Mutating a minibinder against a DUF3135 domain-containing protein

The target is a DUF3135 domain-containing protein from the Telluria group, possibly just one domain of it. Its site is mostly helical, with leucines and other hydrophobic residues lying among polar and charged ones.

Target sequence: METLEQRITQGEQARQVLDNPAFAKAFADIEQEHVEAWKNSPARDPAGRETLWMTVKLLHKLRSTLEAAMTDGRLAKVDLEHEQAMLARERAEGVVIR

Starting binder, 83 residues: SKVKDIMQNFFDNLSDDVKDLLLEFYILYKENKDIPSNKDEAERAFKAIQLVFAALIPGLKELASDDQIAEAVEEIMEEYKAQ

A model of the two together, with the target as the first chain:
């Protein structure tokens, strides 16, 4: 079970990868090469066509998995901030009551 | 190695979903690298892993040669696969 802090770190790392311009260009270039190779592959080579398709699916899944990690980290950051605000209120209220 | 240790630390901090996905790319590479008609596809799958590390670690390509990075990727992926 991952902590809120671990989820935040993982999301920040995912954003760093997705926002890197060299990664974005290289990823898009590789994706385009796979798509074009698949479109141009001979129908009589179904194993080759399937391997290209599997790679395209993995590339798409990599992008979506990184996007999901980024979103999850943002949600975890909101939850951590709420938790810390609630604890700060309890400490302030406890000091006043005592 | 120092390169492998640095890359291992960043890999360990990735989410399990991302780690598992990088392993899927690595398995695709391993299954296809020795099949002549599939070699280009295998190299592209391995390249996707290298791109993640290069984006994750500022200055990695200035710190290490392409061969050092590739060796570290193989070590990290084989250790992860064995778990």
């Amino acid at each position: 079970m991952e902590t809120l802090e671990q989820r935040i770190t993982q999301g920040e790392q995912a954003r760093q990868v997705l926002d890197n311009p060299a990664f974005a260009k290289a990823f898009a270039d590789i994706e385009q090469e796979h798509v074009e190779a698949w479109k141009n592959s001979p129908a009589r080579d179904p194993a080759g066509r399937e391997t290209l398709w599997m790679t395209v699916k993995l590339l798409h899944k990599l992008r979506s998995t990184l996007e999901a990690a980024m979103t999850d980290g943002r949600l975890a950051k909101v939850d951590l901030e709420h938790e810390q605000a609630m604890l700060a209120r309890e400490r302030a209220e406890g000091v006043v009551i005592r | 190695s120092k390169v492998k240790d640095i890359m291992q630390n960043f890999f360990d901090n990735l989410s399990d979903d991302v780690k598992d996905l990088l392993l899927e790319f690595y398995i695709l590479y391993k299954e296809n690298k020795d099949i002549p008609s599939n070699k280009d596809e295998a190299e592209r799958a391995f390249k996707a892993i290298q791109l993640v590390f290069a984006a994750l670690i500022p200055g990695l390509k200035e710190l290490a040669s392409d061969d050092q990075i590739a060796e570290a990727v193989e070590e990290i992926m084989e250790e992860y696969k064995a778990q």

Every structure and outcome here reflects a computed view of the interface, and none is a laboratory measurement. Each mutant is compared with the template, the best design so far. Residues belong to the binder unless identified as the target's.

1. Problem: R44, in helix 3, rests against target H34. If we swap R to F at position 44, does the predicted hold change? Solution: Yes, it loosens. The ring reaches target I30, H34, T55 and L59, but F25 and L28 lose packing and E41 loses its hydrogen bond to target H34. The ring probably crowds its neighbours.

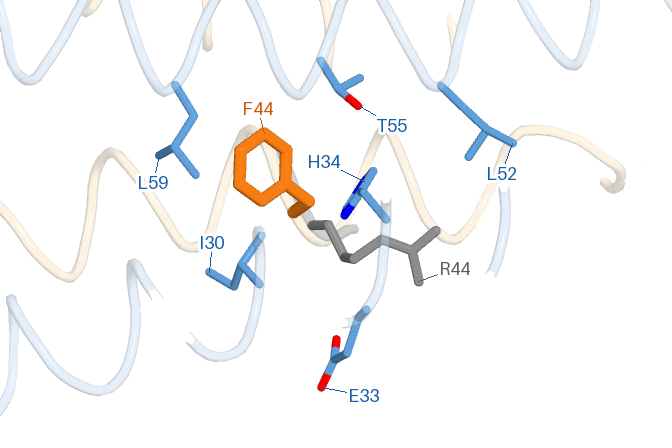
R to F at position 44, old side chain gray and new orange, with target I30, H34, T55 and L59 in blue. These views use one predicted model apiece and draw its polar contacts as dashes; the text goes by what most predictions agree on, which may be fewer bonds.

2. Problem: E24, in helix 2, lies against target L58. Is predicted binding worse or better with E to Y at position 24? Solution: Far worse. No reliable bound arrangement emerges, so the cause is uncertain, though the ring may be too bulky.

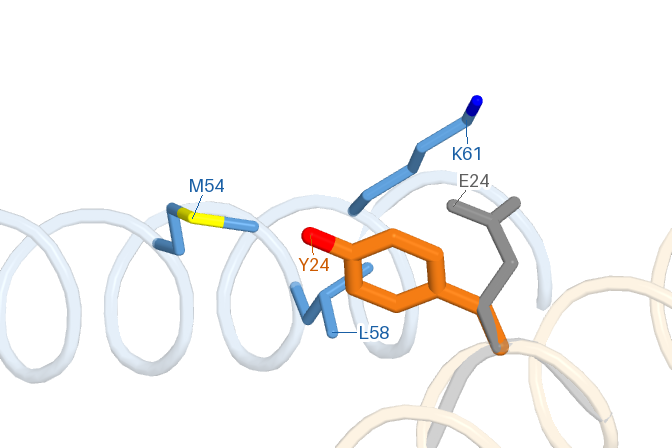
E to Y at position 24, overlaid on the template pose, with target M54, L58 and K61.

3. Problem: A55, in helix 3, nestles against target V17, N20 and F23, its backbone hydrogen-bonded to target Q16. Does A to Y at position 55 leave the target more firmly bound? Solution: No, much less firmly in the prediction. The binder's placement becomes uncertain, suggesting that tyrosine overfills a tight space.

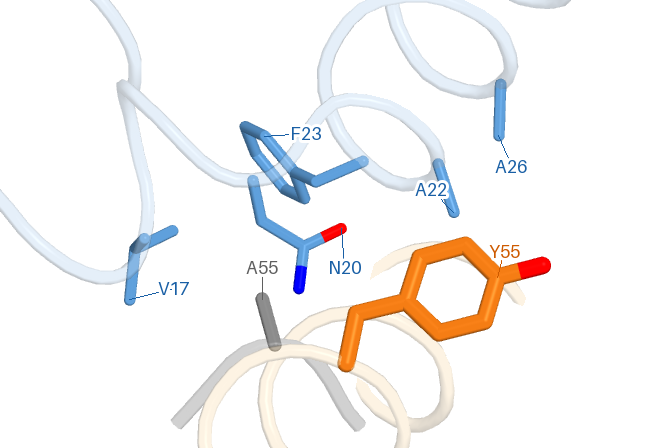
A to Y at position 55, overlaid on the template pose, with target V17, N20 and F23.

4. Problem: E24 meets target L58, and loop residue I57 grazes target Q16. How does a mutant with E to L at position 24 and I to Q at position 57 compare with the template? Solution: It is predicted to bind far more weakly. There is no dependable complex to inspect, and neither mutation can be blamed alone.

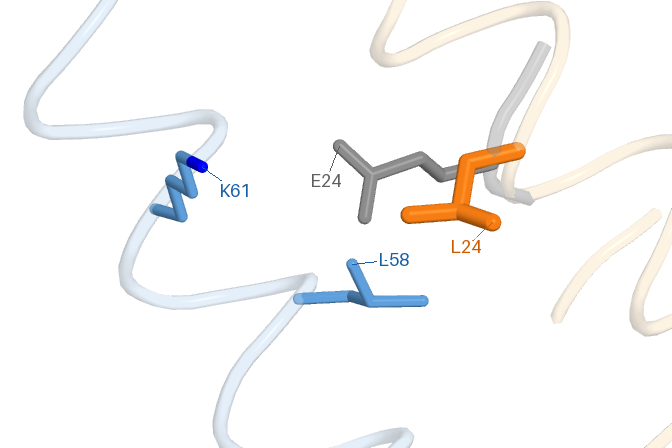
E to L at position 24, overlaid on the template pose, with target L58 and K61.

5. Problem: Loop residue L14 brushes target Q10 and Q13, while F25, in helix 2, covers target L58, L59 and L62. Weaker or stronger: L to I at position 14 with F to M at position 25? Solution: Much weaker, as modelled, with no clear docking. Removing the ring from that leucine patch is a plausible cause, but it is not tested separately.

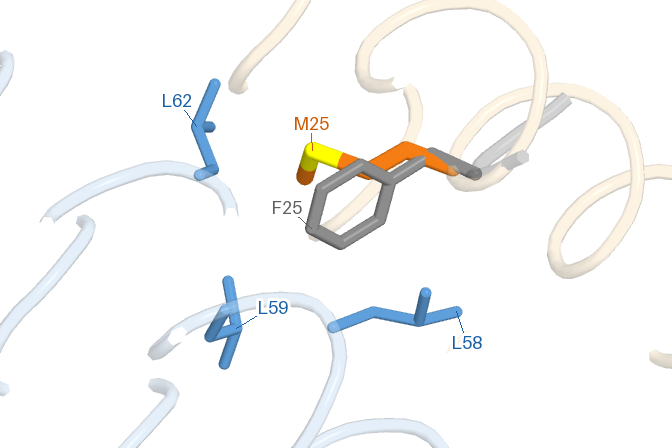
F to M at position 25, with target L58, L59 and L62.

6. Problem: V18, in helix 2, contacts target L66. If we swap V to Y at position 18, does the binder hold on differently? Solution: Yes, its predicted hold drops sharply. It cannot be placed reliably, perhaps because tyrosine needs more room than valine's niche offers.

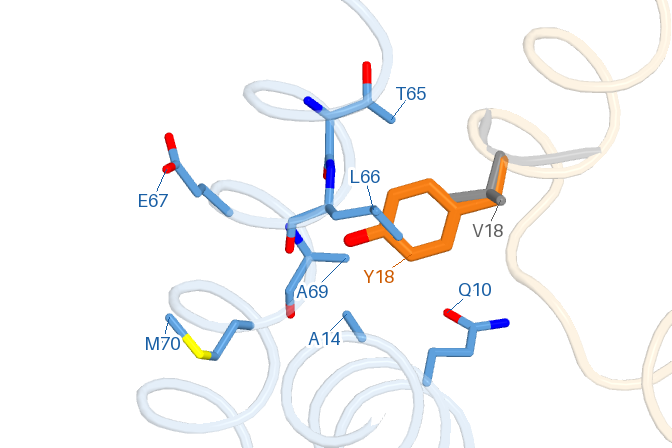
V to Y at position 18, overlaid on the template pose, with target T65, L66 and A69.

7. Problem: L14 only skims target Q10 and Q13. Is predicted binding worse or better with L to H at position 14? Solution: Far worse. The complex is left unresolved, and leucine's faint target contacts do not explain why.

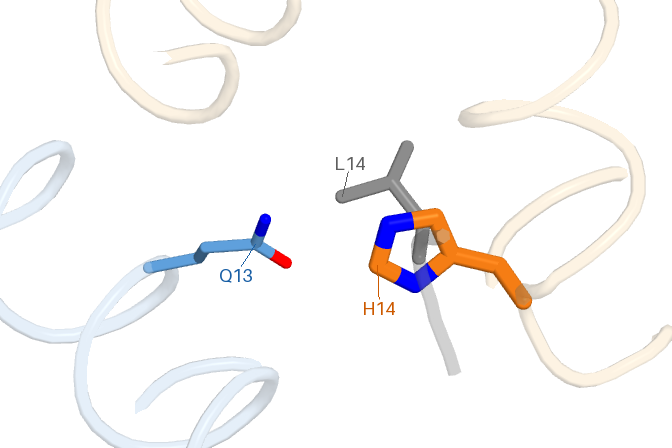
L to H at position 14, with target Q13.

8. Problem: L56, in helix 3, touches target Q13 and V17 and has a backbone hydrogen bond to target Q16. Does L to F at position 56 make binding firmer? Solution: No, it is predicted to be far less firm. No convincing arrangement appears, possibly because the larger, rigid ring cannot fit.

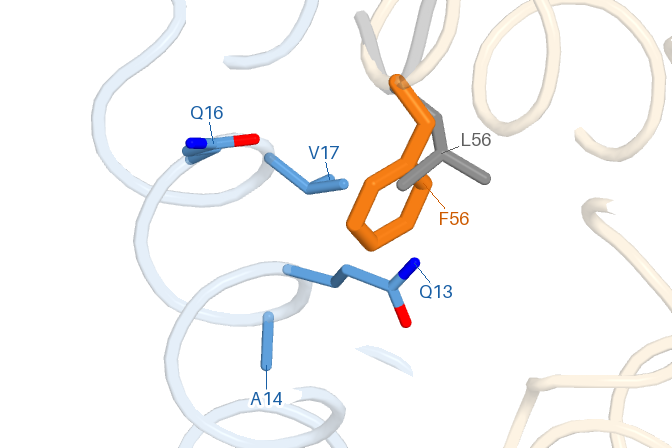
L to F at position 56, with target Q13, Q16 and V17.

9. Problem: L21, in helix 2, leans on target K61 and L62. How does L to T at position 21 compare with the template? Solution: The mutant is predicted to bind more tightly and becomes the template. T21 keeps both contacts, F10 and N13 gain backbone hydrogen bonds to target Q13, and N13 meets target T9. The smaller side chain may let helix 1 settle closer.

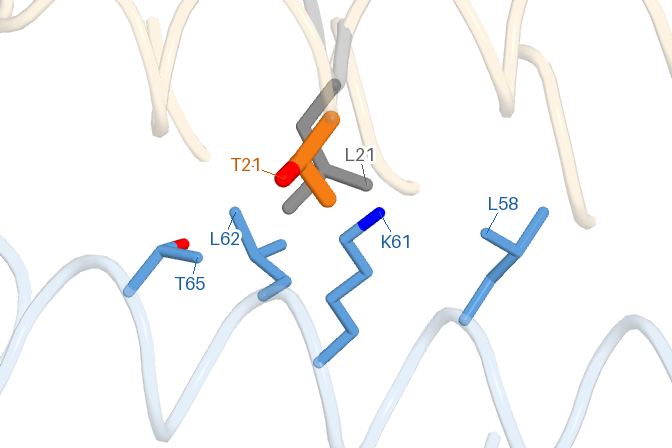
L to T at position 21, with target K61 and L62.

10. Problem: L28, in helix 2, sits against target T55. Weaker or stronger: L to V at position 28? Solution: Neither, by prediction, so the template stays. V28 just grazes target L58, while R44 trades a salt bridge with target E33 for a hydrogen bond to target H34. These shifts may roughly cancel.

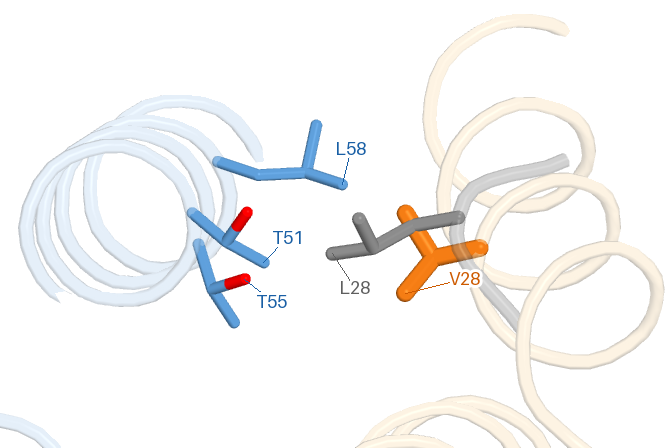
L to V at position 28, with target T51, T55 and L58.

11. Problem: K47, in helix 3, now scarcely reaches target I30. If we swap K to R at position 47, does the predicted hold change? Solution: Not really, and lysine stays. R47 lies against target I30 and forms a salt bridge with target E33. The cost of shedding water from those charges may offset the gain.

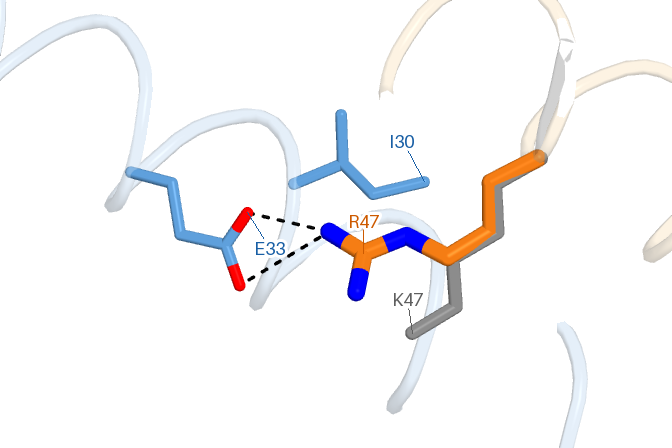
K to R at position 47, with target I30 and E33.

12. Problem: Given the same light contact with target I30, is predicted binding worse or better with K to M at position 47? Solution: Neither, so the template stands. Methionine makes fuller contact with target I30, but this position seems to contribute little, charged or not.

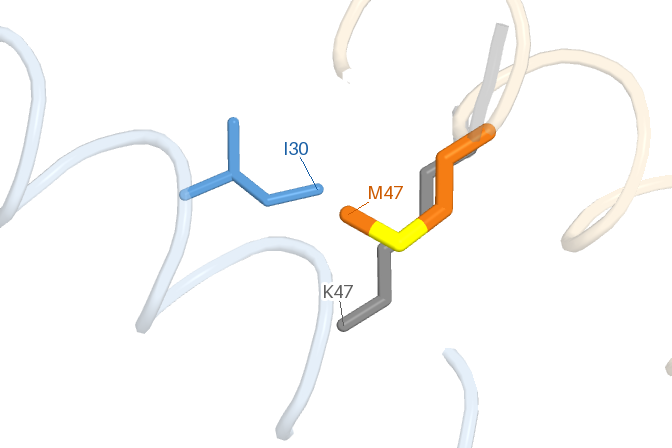
K to M at position 47, with target I30.

13. Problem: In helix 1, F10 and N13 have backbone hydrogen bonds to target Q13, and N13 touches target T9. Do F to T at position 10 and N to S at position 13 make binding firmer? Solution: No, it is about as firm in the model, and neither is kept. T10 brushes target Q13 and S13 hydrogen-bonds to it. Packing gained by V52 and L56 may balance that lost by D17 and V18.

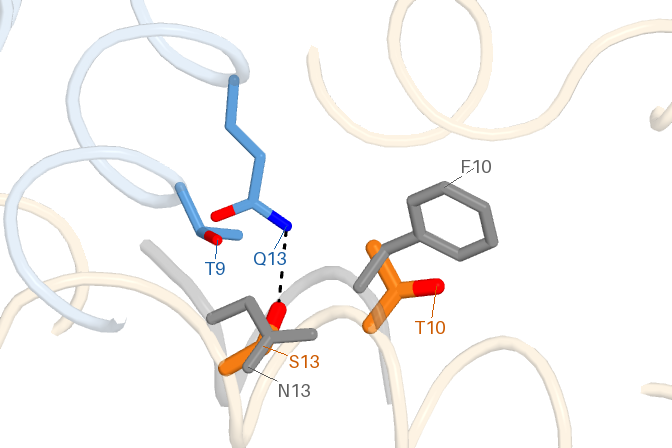
F to T at position 10 and N to S at position 13, with target T9 and Q13.

14. Problem: A55 still contacts target Q16, V17, N20 and F23. How does A to L at position 55 compare with the template? Solution: Predicted binding is far weaker, with no trustworthy placement. Since leucine and tyrosine both fare badly, size is the likely obstacle.

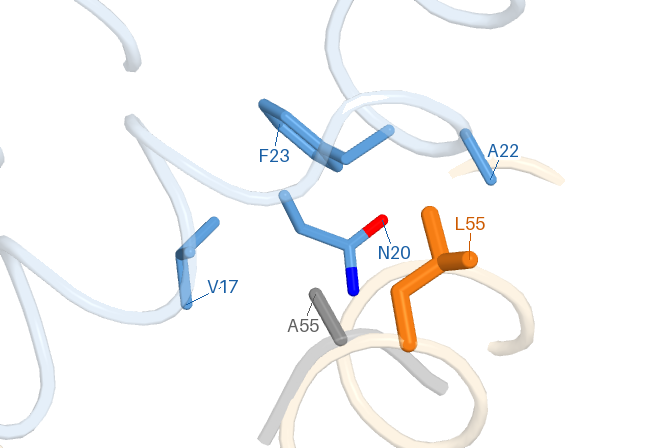
A to L at position 55, overlaid on the template pose, with target V17, N20 and F23.

15. Problem: D40, in helix 3, has no consistent target contact, while L56 meets target Q13, Q16 and V17. Weaker or stronger: D to L at position 40 with L to G at position 56? Solution: Stronger, as predicted, and both enter the template. L40 still lacks a steady partner, G56 skims target Q16 and V17, and A55 loses its hydrogen bond to target Q16. F10 now rests against target Q13 and V17, perhaps using vacated space, though neither mutation is isolated.

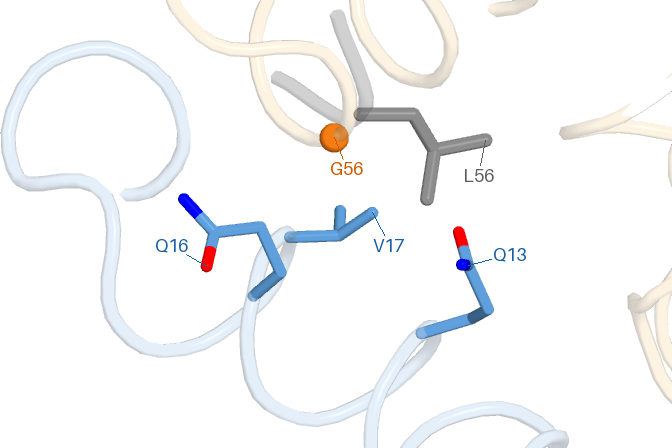
L to G at position 56, with target Q13, Q16 and V17.

16. Problem: R44 touches target H34 and forms a salt bridge with target E33. If we swap R to K at position 44, does the predicted hold change? Solution: Not really, so arginine stays. Lysine preserves both interactions. Set beside the phenylalanine result, this suggests that a flexible, positive side chain suits the position.

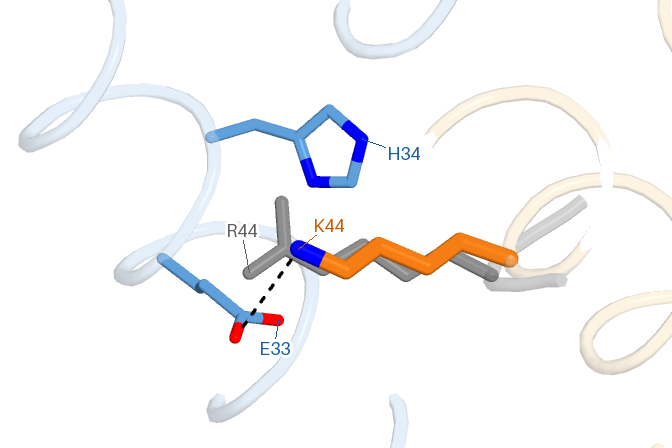
R to K at position 44, with target E33 and H34.

17. Problem: V18 now lies against target T65 and L66. Is predicted binding worse or better with V to K at position 18? Solution: Far worse, and the binder finds no settled position. Lysine, like tyrosine, is longer and more polar than valine, so this niche probably needs something compact and nonpolar.

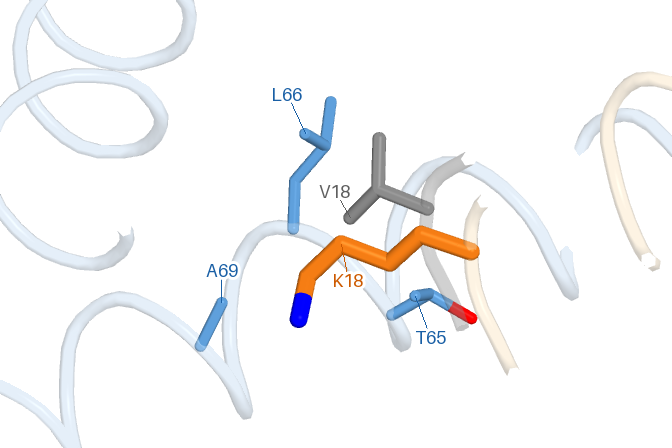
V to K at position 18, overlaid on the template pose, with target T65, L66 and A69.

18. Problem: L14 brushes target Q10 and Q13, and its loop neighbour S15 contacts target Q10. Do L to I at position 14 and S to R at position 15 make binding firmer? Solution: No, it is predicted to be about as firm, and the template stays. I14 meets target Q13, and R15 reaches target Q10, A68 and A69, but A55 loses a backbone hydrogen bond to target N20. Tolerance of I14 here hints that losing F25 is what hurts mutant 5, although the templates differ.

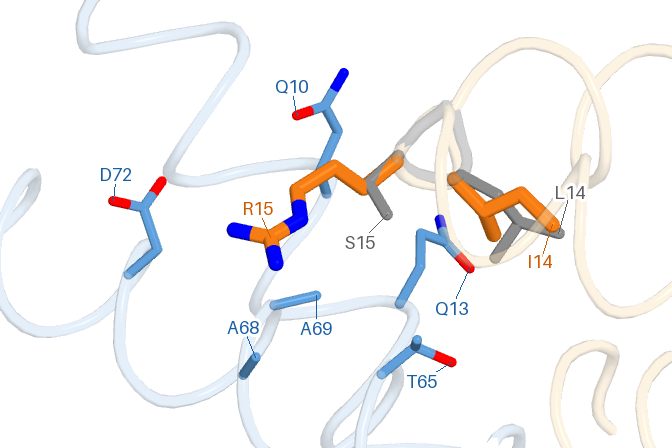
L to I at position 14 and S to R at position 15, with target Q10, Q13, A68 and A69.

19. Problem: E41, in helix 3, hydrogen-bonds to target H34 and T55 and also presses against target T51 and L52. How does E to S at position 41 compare with the template? Solution: The mutant is predicted to bind more tightly and is kept. Serine retains both hydrogen bonds, while L28, N38 and L40 gain contacts with target L58, T51 and H34, respectively. F10, R44 and A55 give up some contact. A short, neutral side chain probably allows a closer approach without burying a charge.

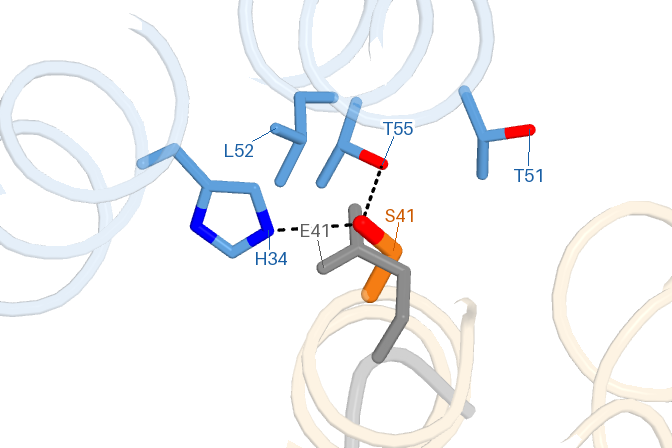
E to S at position 41, with target H34, T51, L52 and T55.

The best design is mutant 19, predicted to bind far better than the start. It carries L to T at position 21, D to L at position 40, E to S at position 41 and L to G at position 56.

Final sequence: SKVKDIMQNFFDNLSDDVKDTLLEFYILYKENKDIPSNKLSAERAFKAIQLVFAAGIPGLKELASDDQIAEAVEEIMEEYKAQ

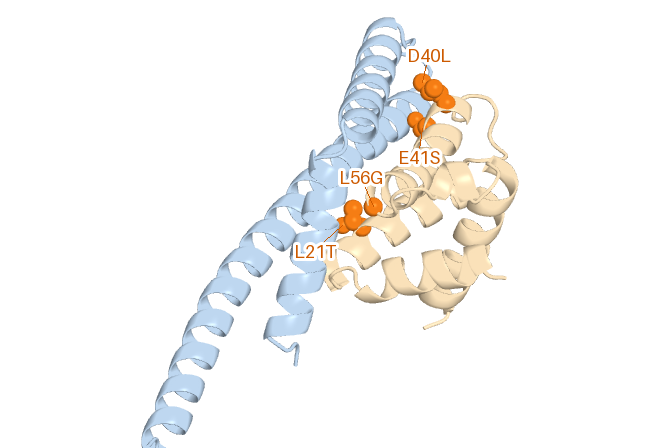
The final complex, target pale blue and binder pale orange, with side chains that differ from the start as orange spheres.

What does this target want from a binder? The predictions favor hydrophobic cover for target L58, L59, L62 and L66, with compact V18, modest T21 and aromatic F25. They also favor keeping E24, which pairs with target K61 in the final design. In helix 3, they favor a small hydrogen-bonding residue at 41 facing target H34 and T55, arginine or lysine at 44 beside target E33, and alanine at 55 against target V17 and F23. Glycine at 56 is favored together with leucine at 40.

Positions 28 and 47 tolerate the mutations tried, and extra contacts alone do not ensure a predicted gain. The predictions argue against larger side chains at 18, 55 and 56, aromatic rings at 24 and 44, and histidine at 14.